# Minibinder design against a DUF2383 domain-containing protein from Eubacteriales

Target sequence: MEQNCNVALLNEIYQNSKMGIDAIDTVSKKVDDRQLKSDLTTQSEQYSQFASQARQELAQRGTAPIDNGPLSKASLWSSIQFNTLIDSTPSHIAEMMINGSTMGIVQMTKQVREHSDIDDPVRNMASRLIRQEQDNIERMKQYL

Starting minibinder: DEEFLEYMAEFFQQFRQMLAALEEKSGENNEEENREALERLRRQLESAIRVVDRREKKGGDSEIIKEIRSILEELLDFLMEAEEEEEEQ

Modelled complex:
Amino acid sequence: MEQNCNVALLNEIYQNSKMGIDAIDTVSKKVDDRQLKSDLTTQSEQYSQFASQARQELAQRGTAPIDNGPLSKASLWSSIQFNTLIDSTPSHIAEMMINGSTMGIVQMTKQVREHSDIDDPVRNMASRLIRQEQDNIERMKQYL
Amino acid sequence: DEEFLEYMAEFFQQFRQMLAALEEKSGENNEEENREALERLRRQLESAIRVVDRREKKGGDSEIIKEIRSILEELLDFLMEAEEEEEEQ
């Protein structure tokens, strides 16, 4: 259904944004560098804005957001815990964030292309999230 | 220690890929296929825990090994919760 395509993409925006928040919450506990911590806080606030906008758009369409499943949350948490246990330098943390943002861009781009009947507000929101992830990658590169 | 950490790195990478594949296909799979996939994931996690147990007995850096074990055990708890939810449906 056409409503399912918009709802599906909005939930993808919501879920990707919440995943970003969770990742930053987990990794920030391992960050001592003041500038990196500040950049991560800014990124988390940006993800929160996208999650809120997606939730509002879903609500206007009569639906509640679908949160990430427990397996996805556990997978993200454990991956971050293990990788920061091995190496918690700003360079490694930035690399992890870049990889996550890249995966998010790929996933979102595929979802937009797979759903041809997407309303302009939803398509614009996905495009803004993709652009924000690209900016986040450039910001993280300074720590490499 | 390097071989052990490489094994664990490969395990977490493969495990994450398997979880992503299951979540992507869960709507297309019937209940039996999802249950079998969850059981495979659980067995792999239990096998990894056994590897950690053997490494711990050989006297490696116990702090890092204990941290890795804690991560694996928390993952197992999450997986067992997911199995219970699947069985209730």
């Amino acid at each position: 259904m056409e409503q399912n395509c918009n709802v599906a993409l909005l939930n993808e925006i919501y879920q990707n944004s919440k995943m970003g928040i969770d990742a930053i919450d987990t990794v920030s506990k391992k960050v001592d560098d003041r500038q990196l911590k500040s950049d991560l806080t800014t990124q988390s606030e940006q993800y929160s804005q996208f999650a809120s906008q997606a939730r509002q758009e879903l609500a206007q369409r009569g639906t509640a957001p679908i949160d990430n499943g427990p397996l996805s949350k556990a997978s993200l948490w454990s991956s971050i815990q293990f990788n920061t246990l091995i190496d918690s330098t700003p360079s490694h943390i930035a690399e992890m964030m870049i990889n996550g943002s890249t995966m998010g861009i790929v996933q979102m781009t595929k979802q937009v292309r797979e759903h041809s009947d997407i309303d302009d507000p939803v398509r614009n929101m996905a495009s803004r999230l993709i652009r924000q992830e690209q900016d986040n990658i450039e910001r993280m590169k300074q720590y490499l | 220690d390097e071989e052990f950490l490489e094994y664990m790195a490969e395990f977490f990478q493969q495990f994450r890929q398997m979880l992503a594949a299951l979540e992507e296909k869960s709507g297309e799979n019937n209940e039996e296929e999802n249950r079998e996939a969850l059981e495979r994931l659980r067995r792999q996690l239990e096998s990894a825990i056994r590897v950690v147990d053997r490494r711990e007995k050989k006297g490696g850096d116990s702090e890092i090994i204990k941290e890795i074990r804690s991560i694996l055990e928390e993952l197992l708890d999450f997986l067992m919760e997911a199995e219970e939810e699947e069985e209730e449906q």

All structures and outcomes here were computed rather than measured, with each effect inferred by comparing predicted interfaces.

## Round 1: F12L + E67A

Binder Phe12, on helix 1, packed against target Ser78 and Phe82, while binder Glu67, on helix 3, rested on target Leu85. The pair performed on a par with the starting design in silico, so the start remained the running best. Leu12 reached only target Phe82 and Ala67 still met Leu85; new binder contacts at target Trp77 and Pro70 may have offset losses around Phe82.

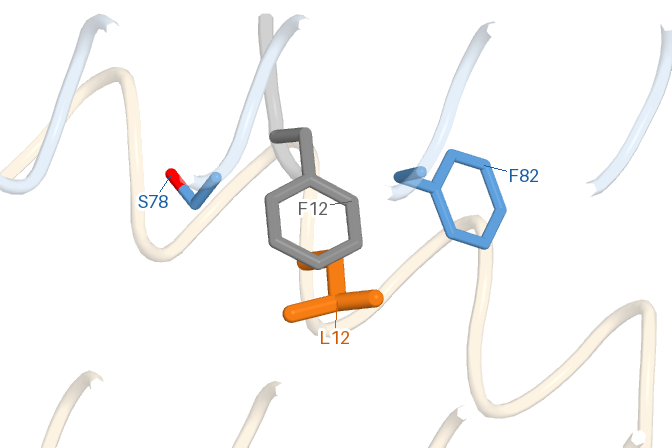
F12L beside target Ser78 and Phe82, with the old side chain gray, the new one orange and target residues blue. The close-ups each come from a single predicted structure, whose polar contacts are dashed; a bond that most other predictions lack is treated as absent in the text.

## Round 2: R16M + I64F

Binder Arg16 only grazed target Ser75, Leu76, Ser79 and Met103, and binder Ile64 grazed target Leu85. The variant matched the running best and was set aside. Met16 packed on the two target serines and Phe64 on Leu85, but binder Met8 and Ala9 left target Phe82, perhaps cancelling the gain.

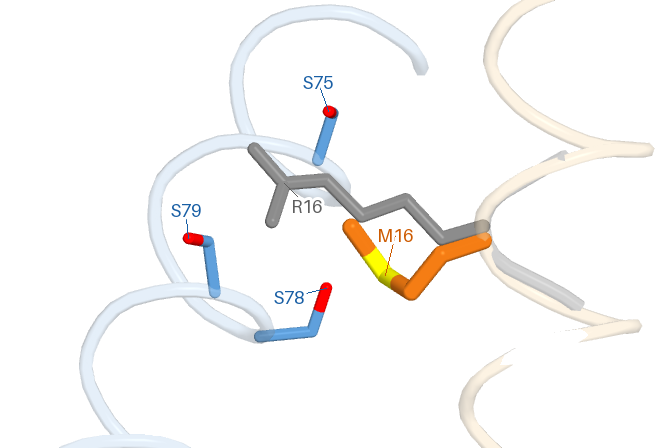
R16M near target Ser75, Ser78 and Ser79, with the old binder laid onto the new pose.

## Round 3: E83Q

Binder Glu83, on helix 3, had no stable target contact. Removing its charge made no appreciable difference, and the substitution was dropped. Gln83 likewise found no partner, suggesting a position outside the interface.

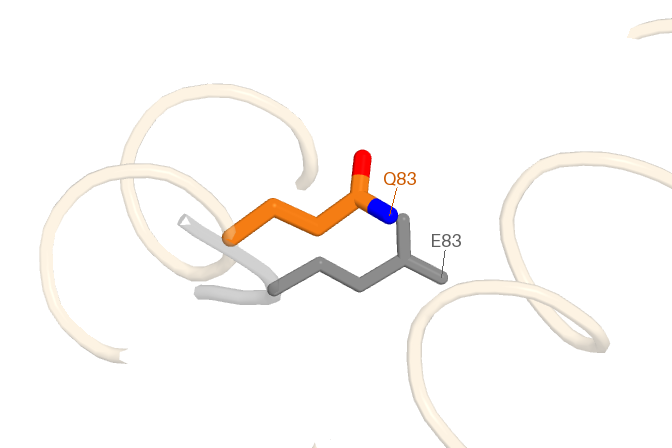
E83Q, with no target residue close enough to draw.

## Round 4: L5R + I71Q + A82Y

In the binder, Leu5 packed on target Ile86, Ile71 lay against target Ser78, Gln81 and Phe82, and Ala82 brushed target Leu71. This combination underperformed badly in silico and was discarded. No reliable binding pose emerged. Putting polar groups at two nonpolar contacts was a plausible cause, though the bulky tyrosine could also have interfered.

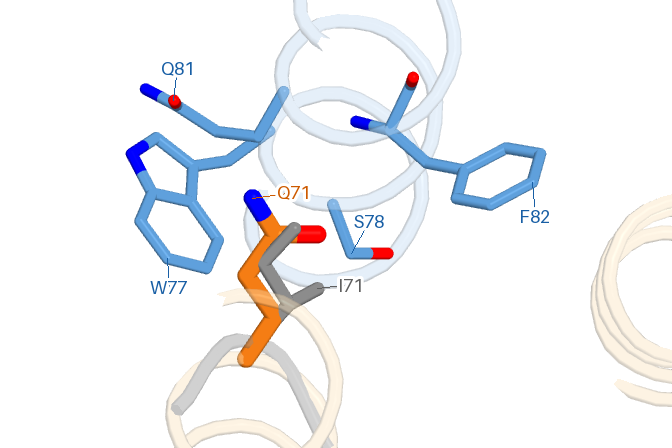
I71Q near target Trp77, Ser78, Gln81 and Phe82, with the variant laid onto the earlier design's pose.

## Round 5: F12I + I71L + L79N

Binder Phe12 and Ile71 both packed on target Ser78 and Phe82, and binder Leu79 lightly touched target Leu71. The running best outperformed this variant by a wide margin and stayed. The variant could not be placed on the target with confidence. Reshaping two side chains around target Phe82 may have spoiled the fit, or polar Asn79 may have unsettled binder helix 3.

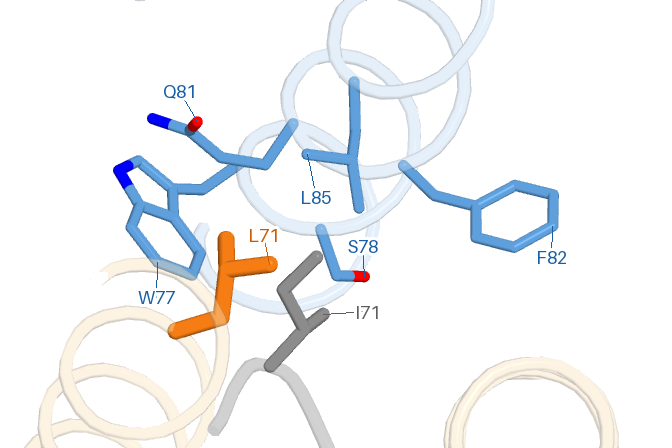
I71L with target Trp77, Ser78, Gln81, Phe82 and Leu85.

## Round 6: A9F + F12H

On binder helix 1, Ala9 touched only target Phe82, and Phe12 packed on target Ser78 and Phe82. The pair strongly outperformed the start in silico and became the running best. Phe9 spread across target Phe82, Leu85 and Ile86, while His12 kept the old packing and hydrogen-bonded to Ser78. Binder Glu67 also gained a salt bridge to target Lys30. Covering more hydrophobic surface and pairing a serine hydroxyl could both have helped, but neither substitution was tested alone.

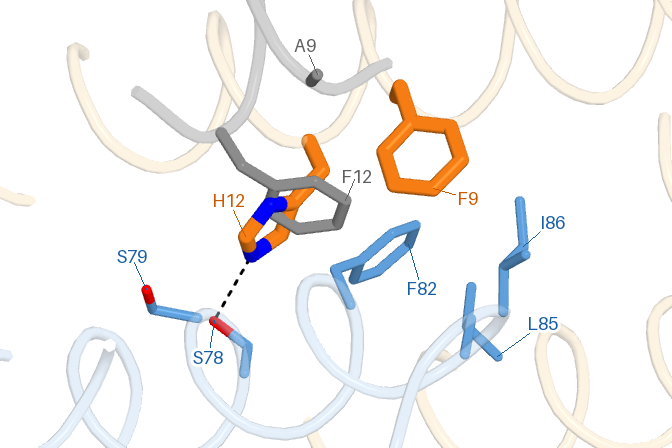
F12H and A9F with target Ser78, Ser79, Phe82, Leu85 and Ile86.

## Round 7: M8N + F9W + E67Q

Binder Met8 skimmed target Phe82, and binder Phe9 covered target Phe82, Leu85 and Ile86. Binder Glu67 paired with target Lys30 and packed on Leu85. The variant heavily underperformed and was not kept. Trp9 met target Phe82 and Asn83 but missed Leu85 and Ile86, Gln67 lost the salt bridge, and Asn8 stayed peripheral. The indole may have fitted the patch poorly, or asparagine may have weakened the helix.

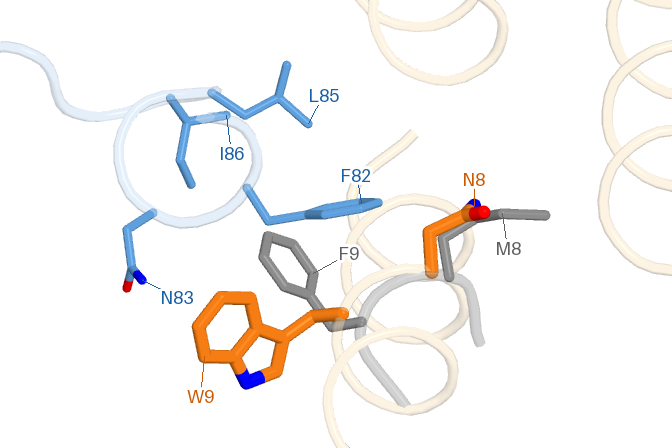
F9W and M8N with target Phe82, Asn83, Leu85 and Ile86.

## Round 8: I68V

Binder Ile68, on helix 3, packed on target Leu85. Valine performed about equally, so isoleucine stayed. The shorter side chain only brushed Leu85, implying that this contact contributed little.

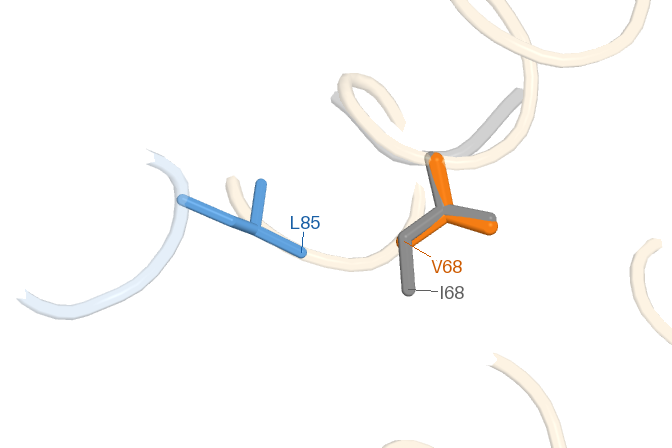
I68V beside target Leu85.

## Round 9: F9M + E67L

These substitutions replaced binder Phe9, on the target's Phe82, Leu85 and Ile86 patch, and binder Glu67, which met target Lys30 and Leu85. The result was level with the running best, which was retained. Met9 only grazed target Phe82, and Leu67 kept the Leu85 packing without the salt bridge. Binder Leu5 and Ile68 picked up target Ile86 and Phe82, respectively, possibly compensating.

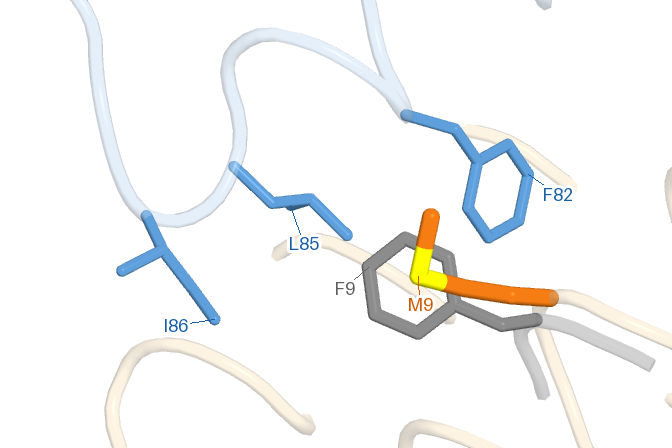
F9M with target Phe82, Leu85 and Ile86.

## Round 10: F9I

Here binder Phe9, spanning target Phe82, Leu85 and Ile86, was changed alone. Isoleucine neither outperformed nor underperformed it, and was not adopted. Ile9 packed only on target Ile86, and the salt bridge to target Lys30 disappeared. Apparently the aromatic ring was dispensable, which hinted that His12 mattered in round 6.

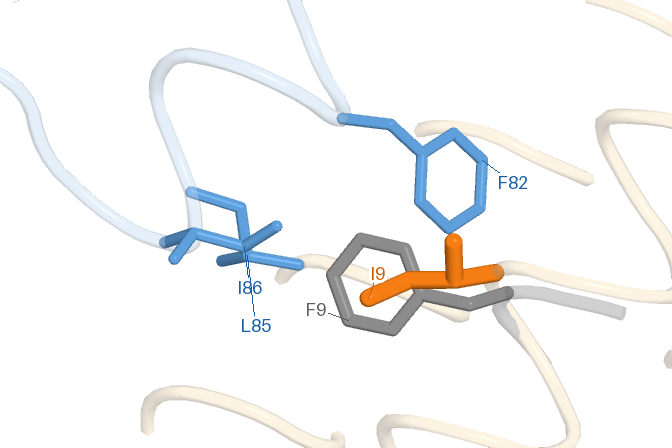
F9I with target Phe82, Leu85 and Ile86.

## Round 11: R16P + E67S + E81N

Binder Arg16 hydrogen-bonded to target Ser75 and packed on Ser79. On binder helix 3, Glu67 met target Lys30 and Leu85, and Glu81 skimmed target Pro70. Performance hardly moved, and the running best stood. Pro16 packed on target Ser75, Ser78 and Ser79, with a backbone hydrogen bond to Ser75, while Ser67 and Asn81 made little or no contact. That packing may have balanced binder His12 losing target Ser78, although proline usually strains a helix.

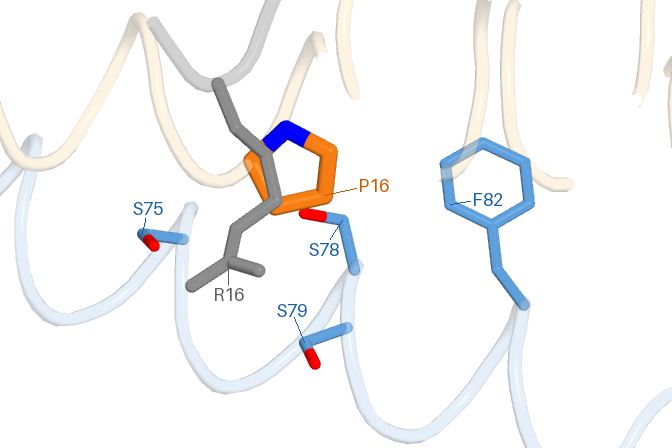
R16P with target Ser75, Ser78, Ser79 and Phe82.

## Round 12: E23Y + I71L

Binder Glu23 hydrogen-bonded to target Ser72, and binder Ile71 nestled among target Trp77, Gln81, Phe82 and Leu85. In silico, the pair underperformed severely and was rejected. Tyr23 made only glancing contact with target Ser72, and the binder's new Leu71 no longer reached target Leu85. Either the lost hydrogen bond or the altered branching could have been responsible.

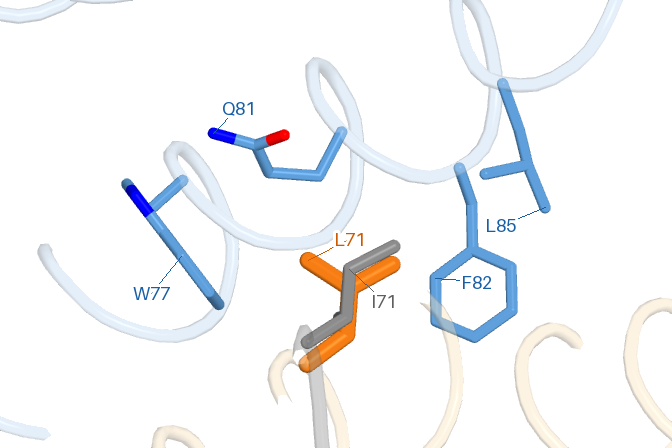
I71L with target Trp77, Gln81, Phe82 and Leu85.

## Round 13: I71Y

Binder Ile71, packed against target Trp77, Gln81, Phe82 and Leu85, was now replaced alone. The running best far outperformed the tyrosine variant and was kept. Tyr71 traded target Leu85 for Ser78, while binder His12 lost its hydrogen bond to that serine and binder Leu19 left target Leu71. With glutamine and leucine also appearing only in poor variants, the site seemed to favor isoleucine's compact, β-branched shape.

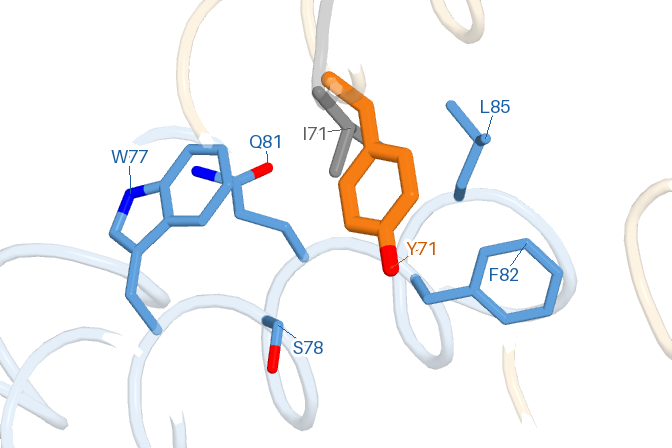
I71Y with target Trp77, Ser78, Gln81, Phe82 and Leu85.

## Round 14: E67A

Binder Glu67 formed the salt bridge to target Lys30 and packed on Leu85. Alanine plainly outperformed it in silico, giving a new running best. Ala67 only brushed target Leu85, but binder Phe78 gained target Pro70 and Leu71, and binder Glu23 exchanged its bond to target Ser72 for one to the Gly69 backbone. Local contacts did not explain the gain; the binder may have settled differently. Earlier replacements here, including alanine, had come with other substitutions that could have masked a benefit.

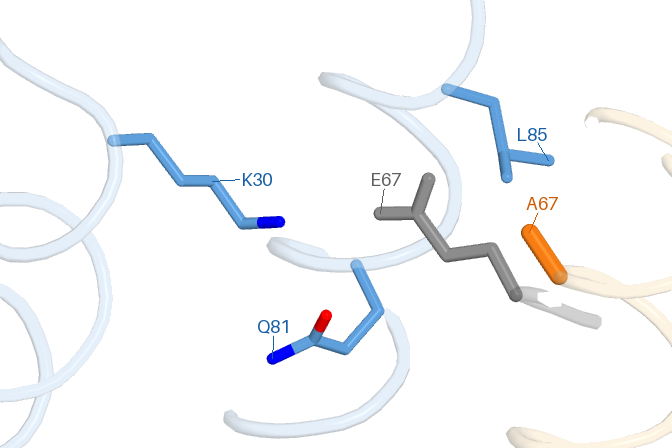
E67A with target Lys30, Gln81 and Leu85.

## Round 15: E6A

Binder Glu6, on helix 1, made no persistent contact with the target. The substitution left performance essentially unchanged and was not carried forward. Ala6 was equally uninvolved, as expected away from the interface.

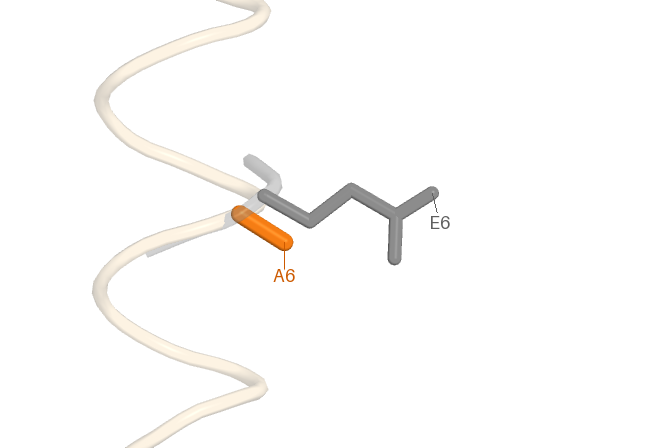
E6A, with no target residue near enough to show.

## Round 16: L22A + E23D + S26V

Binder Leu22 packed on target Leu71, binder Glu23 hydrogen-bonded to the backbone of target Gly69 and Leu71, and binder Ser26 had no lasting contact. Together the substitutions clearly outperformed the running best in silico and replaced it. Asp23 hydrogen-bonded to target Ser72 and packed on Leu71, Ala22 only grazed that leucine, and Val26 stayed out of contact. Binder Leu38 gained target Leu71, and binder Leu19 and Leu75 gained target Ala74. Shorter side chains may have allowed closer seating, though no substitution could be credited alone.

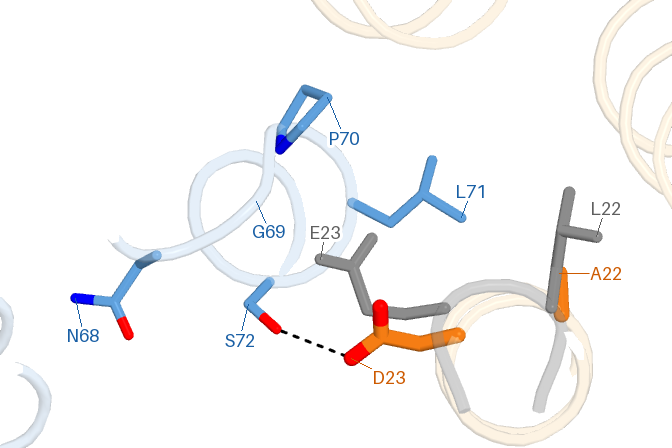
E23D and L22A with target Asn68, Gly69, Pro70, Leu71 and Ser72.

## Round 17: N30K + M80T

Neither binder Asn30, in a loop, nor Met80, on helix 3, steadily touched the target. The variant tied with the running best, which stayed. Both new side chains also remained off the interface, probably explaining the lack of effect.

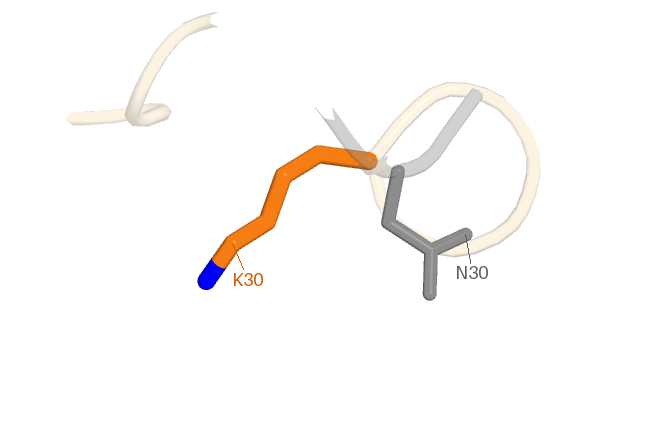
N30K, with no target residue close enough to draw.

## What the target wants

The best design came from round 16 and carried A9F + F12H + L22A + E23D + S26V + E67A. It far outperformed the start in silico, with a confidently predicted interface.

Final minibinder: DEEFLEYMFEFHQQFRQMLAAADEKVGENNEEENREALERLRRQLESAIRVVDRREKKGGDSEIIKAIRSILEELLDFLMEAEEEEEEQ

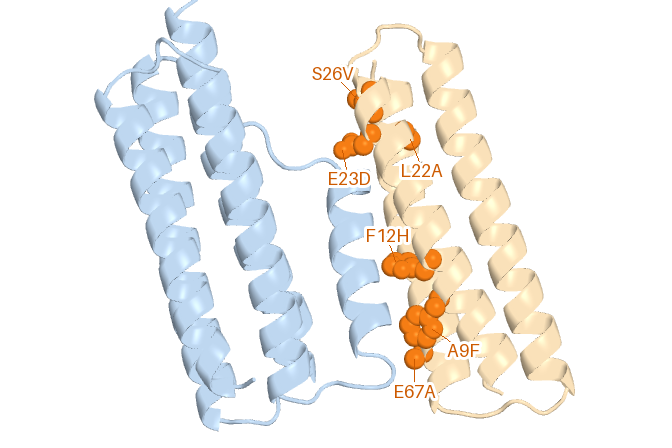
The whole final complex, with the target pale blue, the binder pale orange and side chains that differ from the start as orange spheres.

The predictions favored nonpolar packing along the target's Pro70 to Leu85 stretch, with polar partners for its serines. Binder Ile71, against target Trp77, Gln81, Phe82 and Leu85, looked the least replaceable. Binder Leu19, Leu38, Leu75 and Phe78 covered the region around target Leu71 and Ala74, though none was varied. Binder position 9, beside target Phe82, accepted phenylalanine or isoleucine, and methionine in combination.

Among the binder's polar residues, the best model placed His12 at target Ser78, Arg16 at target Ser75 and Ser79, and Asp23 at target Ser72, although Arg16 appeared replaceable. At binder position 67, alanine was favored over a salt-bridging glutamate.

The predictions argued against tyrosine at binder position 71. Less certainly, because they came in combinations, they disfavored leucine or glutamine there, tryptophan at 9 and tyrosine at 23. Substitutions confined to positions away from the interface offered no predicted benefit.